Substitutions in a nanobody against Ferrovibrio ribosome hibernation promoting factor

The target is ribosome hibernation promoting factor from Ferrovibrio, one of a family of proteins that help hold bacterial ribosomes inactive.

Target sequence: MKILTSGQQLDLGDSLRAYVEEHLTAAVSKYMDNAIEANVVFRLDGSMYHCQCTVHIGAGISMQAAAEGNDIYVSFDQALDKLAKQVRRDKRKRRNHHQRPTETGDAA

Starting nanobody sequence: QVQLQESGGGLVQAGGSLRLSCAASGSIFSNDPMGWYRQAPGKQREFVAISRGGTIRYAGSVKGRFTISRDNAKNTVYLQMNSLEPEDTAVYYCNVFKGINDYWGQGTQVTVSA

Folding the sequences together gives this model.
Amino acid sequence: MKILTSGQQLDLGDSLRAYVEEHLTAAVSKYMDNAIEANVVFRLDGSMYHCQCTVHIGAGISMQAAAEGNDIYVSFDQALDKLAKQVRRDKRKRRNHHQRPTETGDAA
Amino acid sequence: QVQLQESGGGLVQAGGSLRLSCAASGSIFSNDPMGWYRQAPGKQREFVAISRGGTIRYAGSVKGRFTISRDNAKNTVYLQMNSLEPEDTAVYYCNVFKGINDYWGQGTQVTVSA
């Protein structure tokens, strides 16, 4: 899965980008084997950071979640938690209607 | 302005342990993230562990084997690495995230032999 992390009028550092890569990949790969691309966008709105995560999967389907926090890491962590819940629900529905046996496992 | 100095790297056999230290100079607050990242040859730098305002998180590949700790009075962060594996071989970098700026140390080499 390709992950694009950007800031809207906000320069992001390499530490945050690596943090996002690790945790978004882990959350998505546990439940989805066909994710193509994810976009994570940060902005600062007043004193609050806003994070929006969008994951694109096969067949033109996407999932997205957003959250705010006074800490940029909190904004991402909260958005990721919401996204992981949606991914989990969607996997259950697909498993019931269409079997997708492929999984990525816990490989490095 | 923050300056970071890592220490504690070296050569160790698989199954062994190392403890990394990173001292920061300058003004660091307890809720400024401090953490460890690593880069193996030919790979991008990856997240290892972070301490942020009492919250600790680990990369999945090191969880249960590595422990981050932090001494805010000394502006120092530690990484205890147990049960080391050859795939843990990398240059380990200390990081402080202050405001929206990254500060990095020069890195310390960790080599784990089979």

The site on the target spans helical residues D14, S15, A18, Y19, E22, H23, I72, Y73, V74 and D77, loop residues L10 to G13 and D71, and strand residue Y49. The nanobody meets it with its CDR loops and part of its framework. Numbering is sequential along each chain and follows no antibody scheme.

All structures and outcomes here are computed predictions about the interface, not measurements. Each mutant is made from, and compared with, the working design, meaning the best one so far.

1. Q: Does Y58→N + A59→H, in the binder's CDR2, favour binding or disfavour it? A: It strongly disfavours predicted binding. Binder A59 rests against target E22 beforehand, while Y58 only grazes target H23. The mutant cannot be placed reliably on the target. Histidine may be too bulky beside E22, but the two substitutions cannot be judged separately.

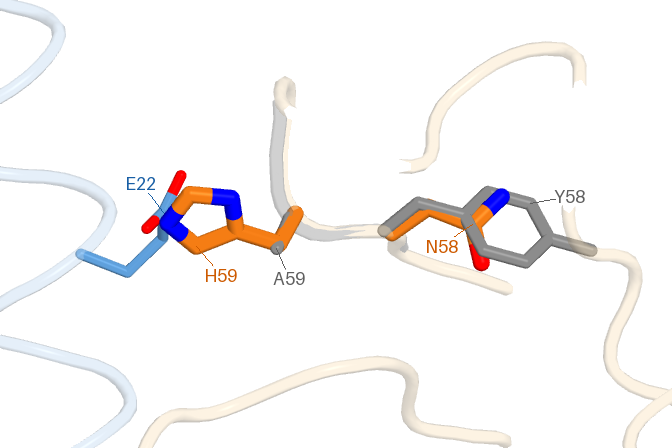
Y58→N + A59→H is overlaid on the earlier pose near target E22, with old side chains gray, new ones orange and target residues blue. Each close-up shows one of several predicted models, with close polar atoms joined by dashes; the text goes by what most predictions agree on, which may be fewer bonds.

2. Q: Would D102→L, in CDR3, be a step backward for this binder? A: Yes, modelled binding worsens sharply. Binder D102 lies against target G13 and S15, hydrogen bonding to S15 and to the backbone of D14 and S15. Aspartate suits the exposed backbone NH groups at the start of a helix. A leucine side chain cannot accept such bonds, which may be why no dependable pose emerges.

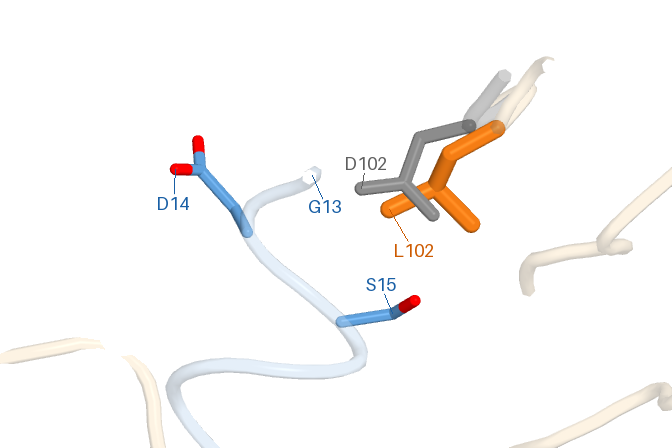
D102→L is overlaid on the earlier pose beside target G13, D14 and S15.

3. Q: Should R57→K + A59→V, in CDR2, be avoided? A: Yes, predicted binding drops. In the working design, binder R57 leans on target Y19 and forms a salt bridge with D77, while binder A59 meets target E22. The mutant's placement is uncertain, so its contacts cannot show whether the shorter cation, the branched valine or their combination is responsible.

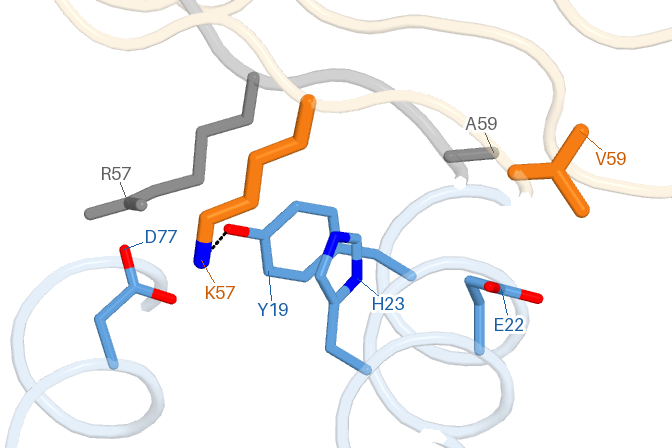
R57→K + A59→V is shown with target Y19, E22, H23 and D77.

4. Q: Does R52→S, in CDR2, favour binding or disfavour it? A: It disfavours it heavily in the prediction. Binder R52 forms salt bridges with target D71 and D77 and lies against Y73. Serine has neither the charge nor the reach to serve this acidic patch, a likely reason the mutant finds no convincing position.

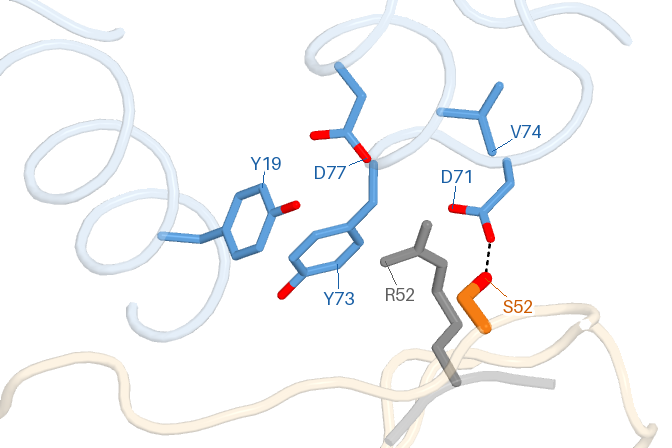
R52→S is shown with target Y19, D71, Y73, V74 and D77.

5. Q: Would R57→K alone be a step backward? A: No, it is a predicted step forward, and K57 enters the working design. Lysine keeps the contact with target Y19 but gives up arginine's salt bridge to D77, so the contacts do not explain the gain. Since lysine helps alone, A59→V is the likely liability in mutant 3.

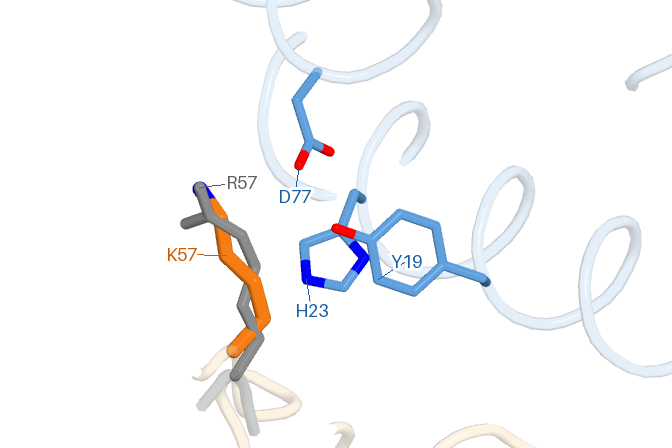
R57→K is shown with target Y19, H23 and D77.

6. Q: Should I50→Y + A59→L, in CDR2, be avoided? A: Yes, computed binding drops steeply. Binder I50 sits against the rings of target Y19 and Y73, and binder A59 against target E22. With both enlarged, no trustworthy pose remains. Crowding at position 59 would fit the earlier histidine and valine mutants, though this pair does not isolate it.

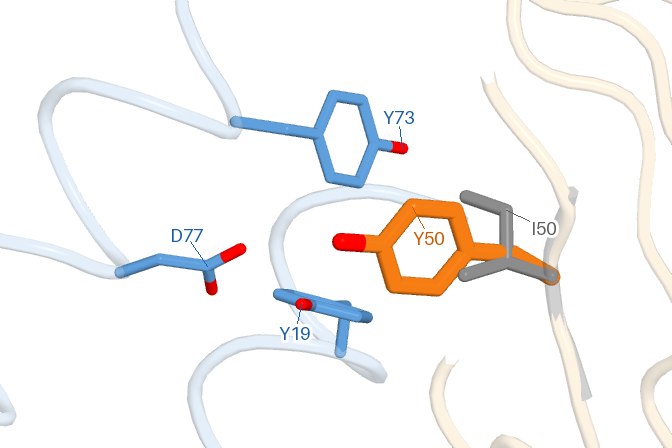
I50→Y is overlaid on the earlier pose near target Y19, Y73 and D77.

7. Q: With K57 in place, does R52→S favour binding or disfavour it? A: It again greatly disfavours modelled binding. The binder loses the arginine that pairs with target D71 and D77 and touches Y73, and its placement becomes unreliable. Neither arginine nor lysine at binder position 57 seems able to compensate.

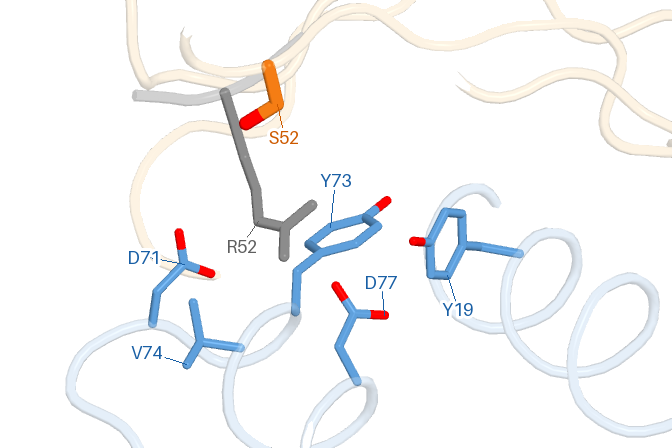
R52→S appears among target Y19, D71, Y73, V74 and D77.

8. Q: Would F97→I, in CDR3, be a step backward? A: Yes, binding is predicted to worsen. Binder F97 presses against target I72 and Y73, whereas isoleucine keeps Y73 and touches S15 in place of I72. Both side chains are hydrophobic, so the cost may lie in isoleucine's shorter shape, which branches close to the backbone.

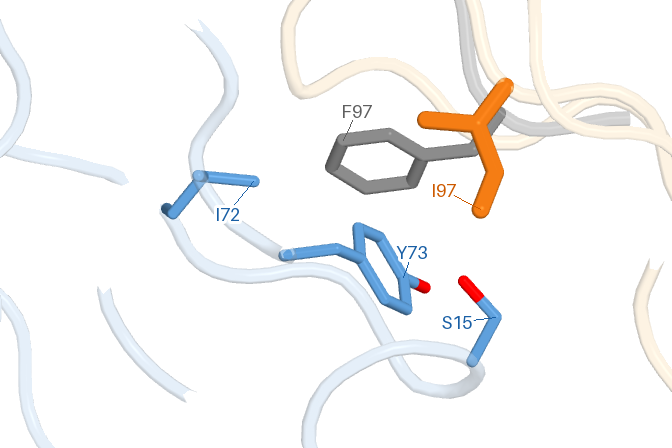
F97→I is shown with target S15, I72 and Y73.

9. Q: Should Y58→R, in CDR2, be avoided? A: Yes, expected binding drops. Tyrosine and arginine alike only brush target H23, so the contacts offer no explanation. The tyrosine might instead help support the shape of the binder's own loop.

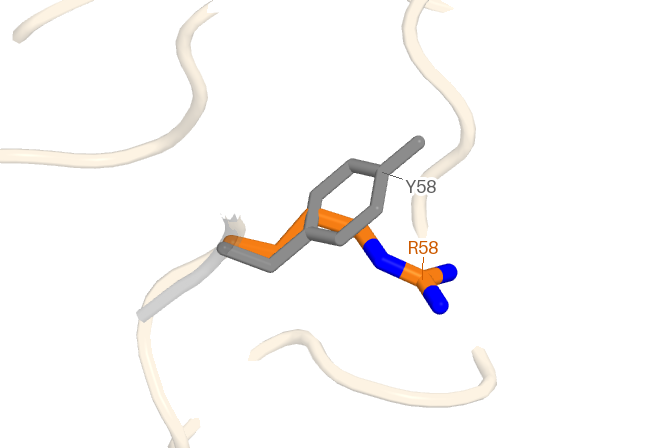
Y58→R is shown with no target residue close enough to be drawn.

10. Q: Does I50→K + N95→F, in CDR2 and CDR3, favour binding or disfavour it? A: It disfavours computed binding by a wide margin. Beforehand, binder I50 contacts target Y19 and Y73, and binder N95 skims target S15; afterwards, the complex cannot be modelled with confidence. Burying a charge among the tyrosines could be costly, as could fitting a large ring near S15.

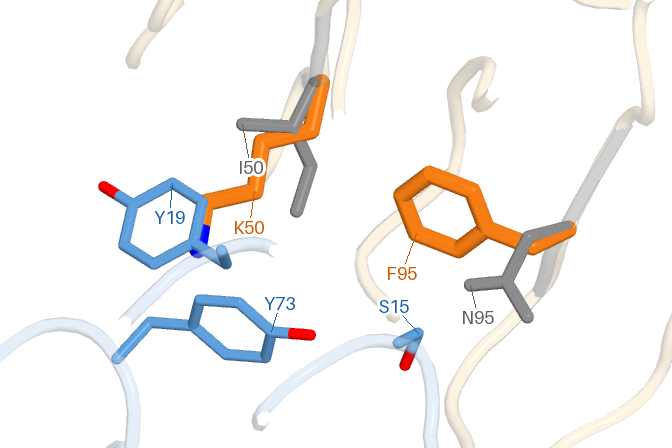
I50→K + N95→F is overlaid on the earlier pose with target S15, Y19 and Y73.

11. Q: Would N95→D be a step backward? A: Yes, modelled binding worsens. Aspartate, like asparagine, makes only glancing contact with target S15, leaving the loss unexplained by contacts. The side chains are similar in size, which suggests that the added negative charge is unwelcome.

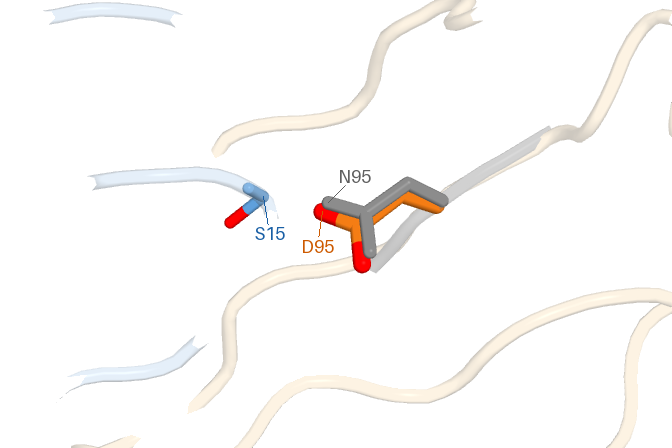
N95→D is shown beside target S15.

12. Q: Should K57→I be avoided? A: Yes, predicted binding falls sharply. Binder K57 lies along target Y19, whereas the isoleucine mutant has no reliable placement. With target H23 and D77 nearby, a branched, wholly nonpolar side chain may be a poor match for these polar surroundings.

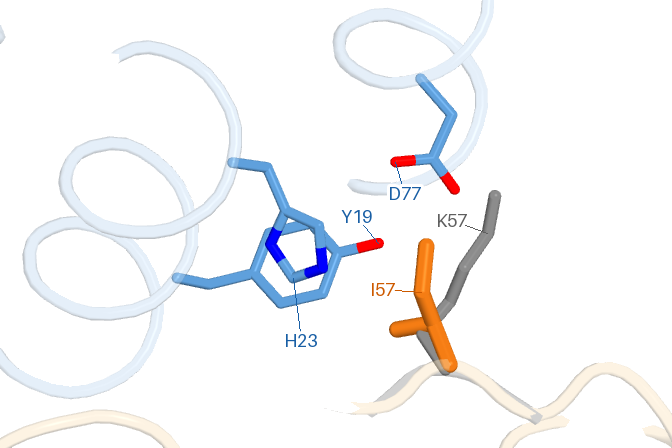
K57→I is overlaid on the earlier pose near target Y19, H23 and D77.

13. Q: Does D102→W favour binding or disfavour it? A: It strongly disfavours it in the model. Tryptophan replaces the small carboxylate that hydrogen bonds to target S15 and the D14 and S15 backbone, and the pose becomes uncertain. Aliphatic and aromatic replacements fare similarly, pointing to the lost hydrogen bonds, although bulk may also contribute.

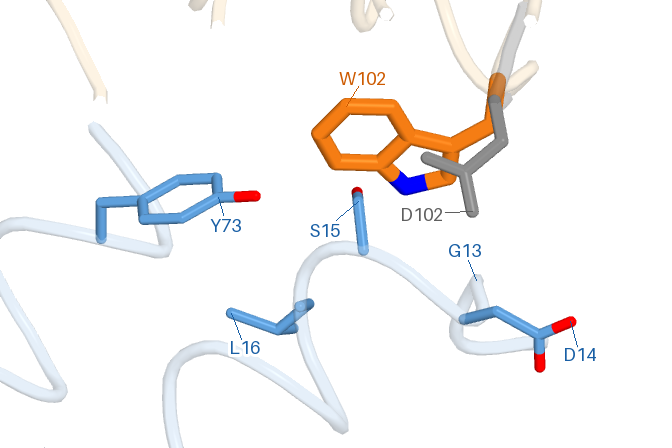
D102→W is overlaid on the earlier pose with target G13, D14, S15, L16 and Y73.

14. Q: Would I100→L, in CDR3, be a step backward? A: No, it is a large step forward in predicted binding, and L100 joins K57 in the working design. Just before this substitution, binder I100 scarcely reaches target D11. Leucine instead settles against target Y49 and I72. Moving the branch farther from the backbone apparently lets a side chain of equal size fit this hydrophobic patch.

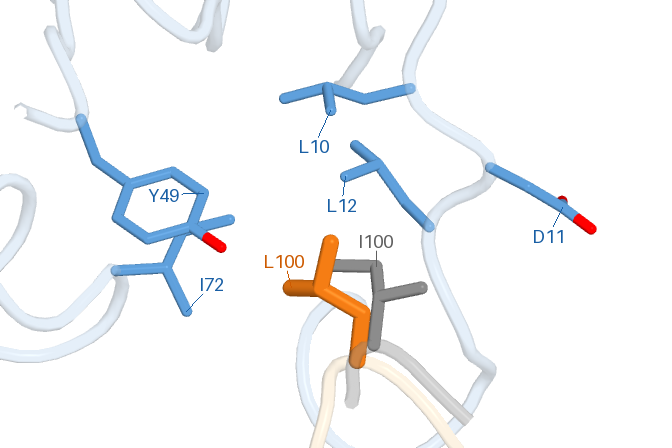
I100→L is shown with target L10, D11, L12, Y49 and I72.

15. Q: Should I50→Y + F97→R be avoided? A: Not necessarily; it is about neutral in the prediction, and is not carried forward. Binder Y50 keeps isoleucine's contacts with target Y19 and Y73. Binder R97 retains target Y73, leaves I72, and hydrogen bonds to S15 and the L12 backbone. Elsewhere, binder R52 loses its salt bridge to target D77, and binder L100 loses target Y49 and I72. These gains and losses may cancel. Tolerance of Y50 here also casts suspicion on A59→L in mutant 6.

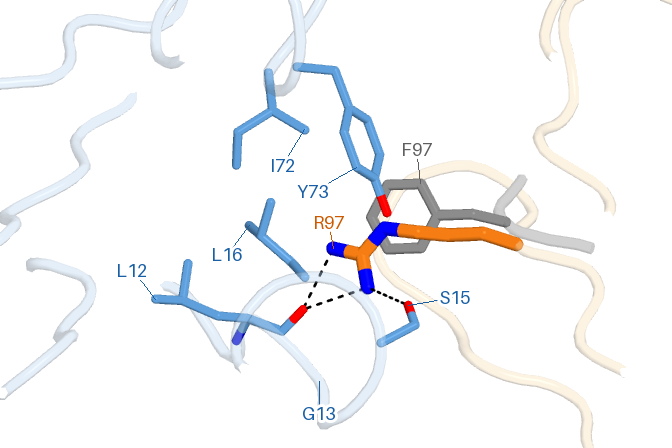
F97→R is shown with target L12, G13, S15, L16, I72 and Y73.

16. Q: Does R52→K favour binding or disfavour it? A: Neither, it seems from the model, so R52 stays. Lysine preserves the salt bridge with target D71 and the contact with Y73 but loses D77, while binder K57 gains a hydrogen bond to target Y19. Set beside the serine mutants, this suggests that a long, positive side chain matters more than the D77 bridge itself.

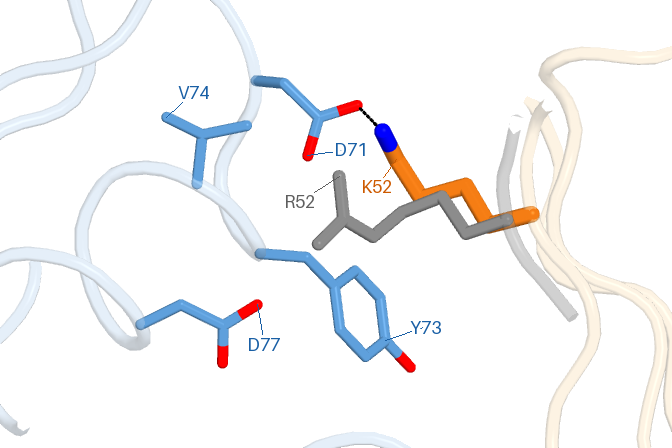
R52→K is shown with target D71, Y73, V74 and D77.

17. Q: Would F97→M + L100→M be a step backward? A: No, it is a computed step forward, and both methionines enter the working design. Binder M97 keeps target Y73 but lets go of I72. Binder M100 holds leucine's contacts with target Y49 and I72 and adds L10 and L12. Its long, flexible chain may fill the patch more fully, but neither substitution is tested alone.

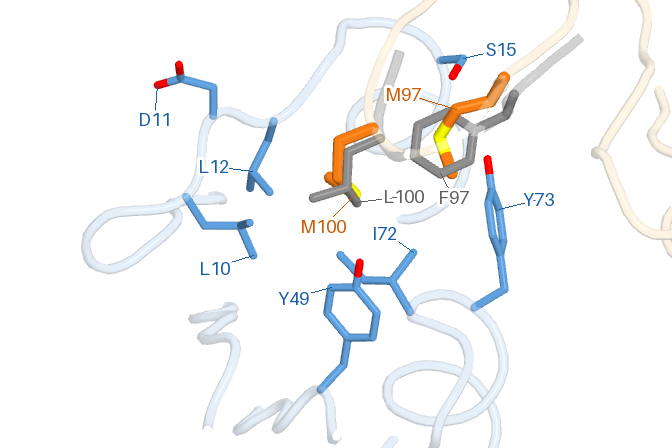
F97→M + L100→M is shown with target L10, D11, L12, S15, Y49, I72 and Y73.

18. Q: Should K57→S be avoided? A: Not necessarily; predicted binding is about the same, and K57 stays. Serine trades lysine's contact with target Y19 for a hydrogen bond to H23. A positive charge therefore seems dispensable here when a small polar group can find another partner.

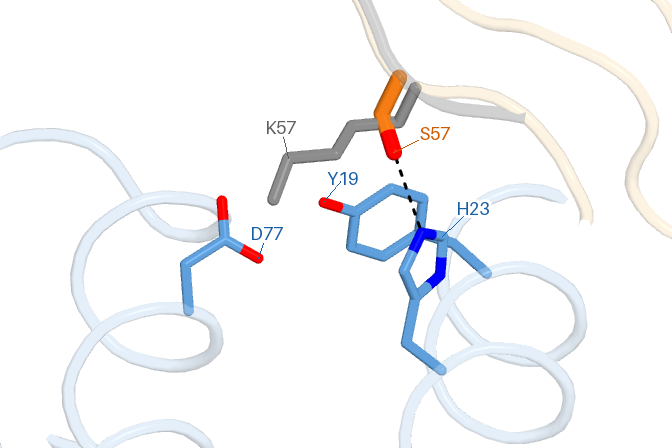
K57→S is shown with target Y19, H23 and D77.

The best design overall is mutant 17, which differs from the start by R57→K + F97→M + I100→M. Its predicted binding is far better than the starting nanobody's, and its interface is modelled with confidence.

Final sequence: QVQLQESGGGLVQAGGSLRLSCAASGSIFSNDPMGWYRQAPGKQREFVAISRGGTIKYAGSVKGRFTISRDNAKNTVYLQMNSLEPEDTAVYYCNVMKGMNDYWGQGTQVTVSA

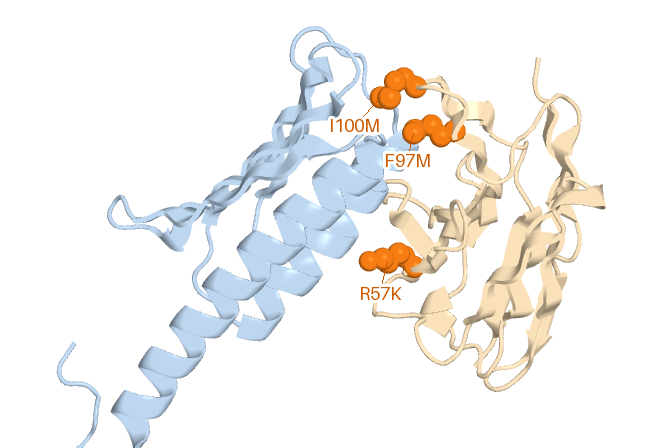
The whole final complex is shown with the target pale blue, the binder pale orange and the side chains from R57→K + F97→M + I100→M as orange spheres.

Against this target, the predictions favour polar anchors combined with well-fitted hydrophobic side chains. Binder position 102 does best with aspartate, hydrogen bonded at the helix start formed by target D14 and S15. Binder position 52 calls for arginine or lysine facing target D71 and Y73. At binder position 100, leucine or methionine reaches target Y49 and I72, and methionine, tested together with M97, extends to L10 and L12. Binder position 97 suits phenylalanine or, in that pairing, methionine against target Y73, while position 57 accepts lysine or serine.

The rest of the modelled interface comes from binder I50 against target Y19 and Y73, binder A59 against target E22, and residues that are never varied. Of these, binder P33 meets target Y73, and framework Y37, F47, G60 and W104 line the target helix from D14 to H23.

The predictions argue against bulky hydrophobic residues at binder position 102, serine at 52, isoleucine at 57 or 97, arginine at 58 and aspartate at 95. They also discourage I50→K + N95→F and enlarging A59, although that evidence comes only from paired substitutions.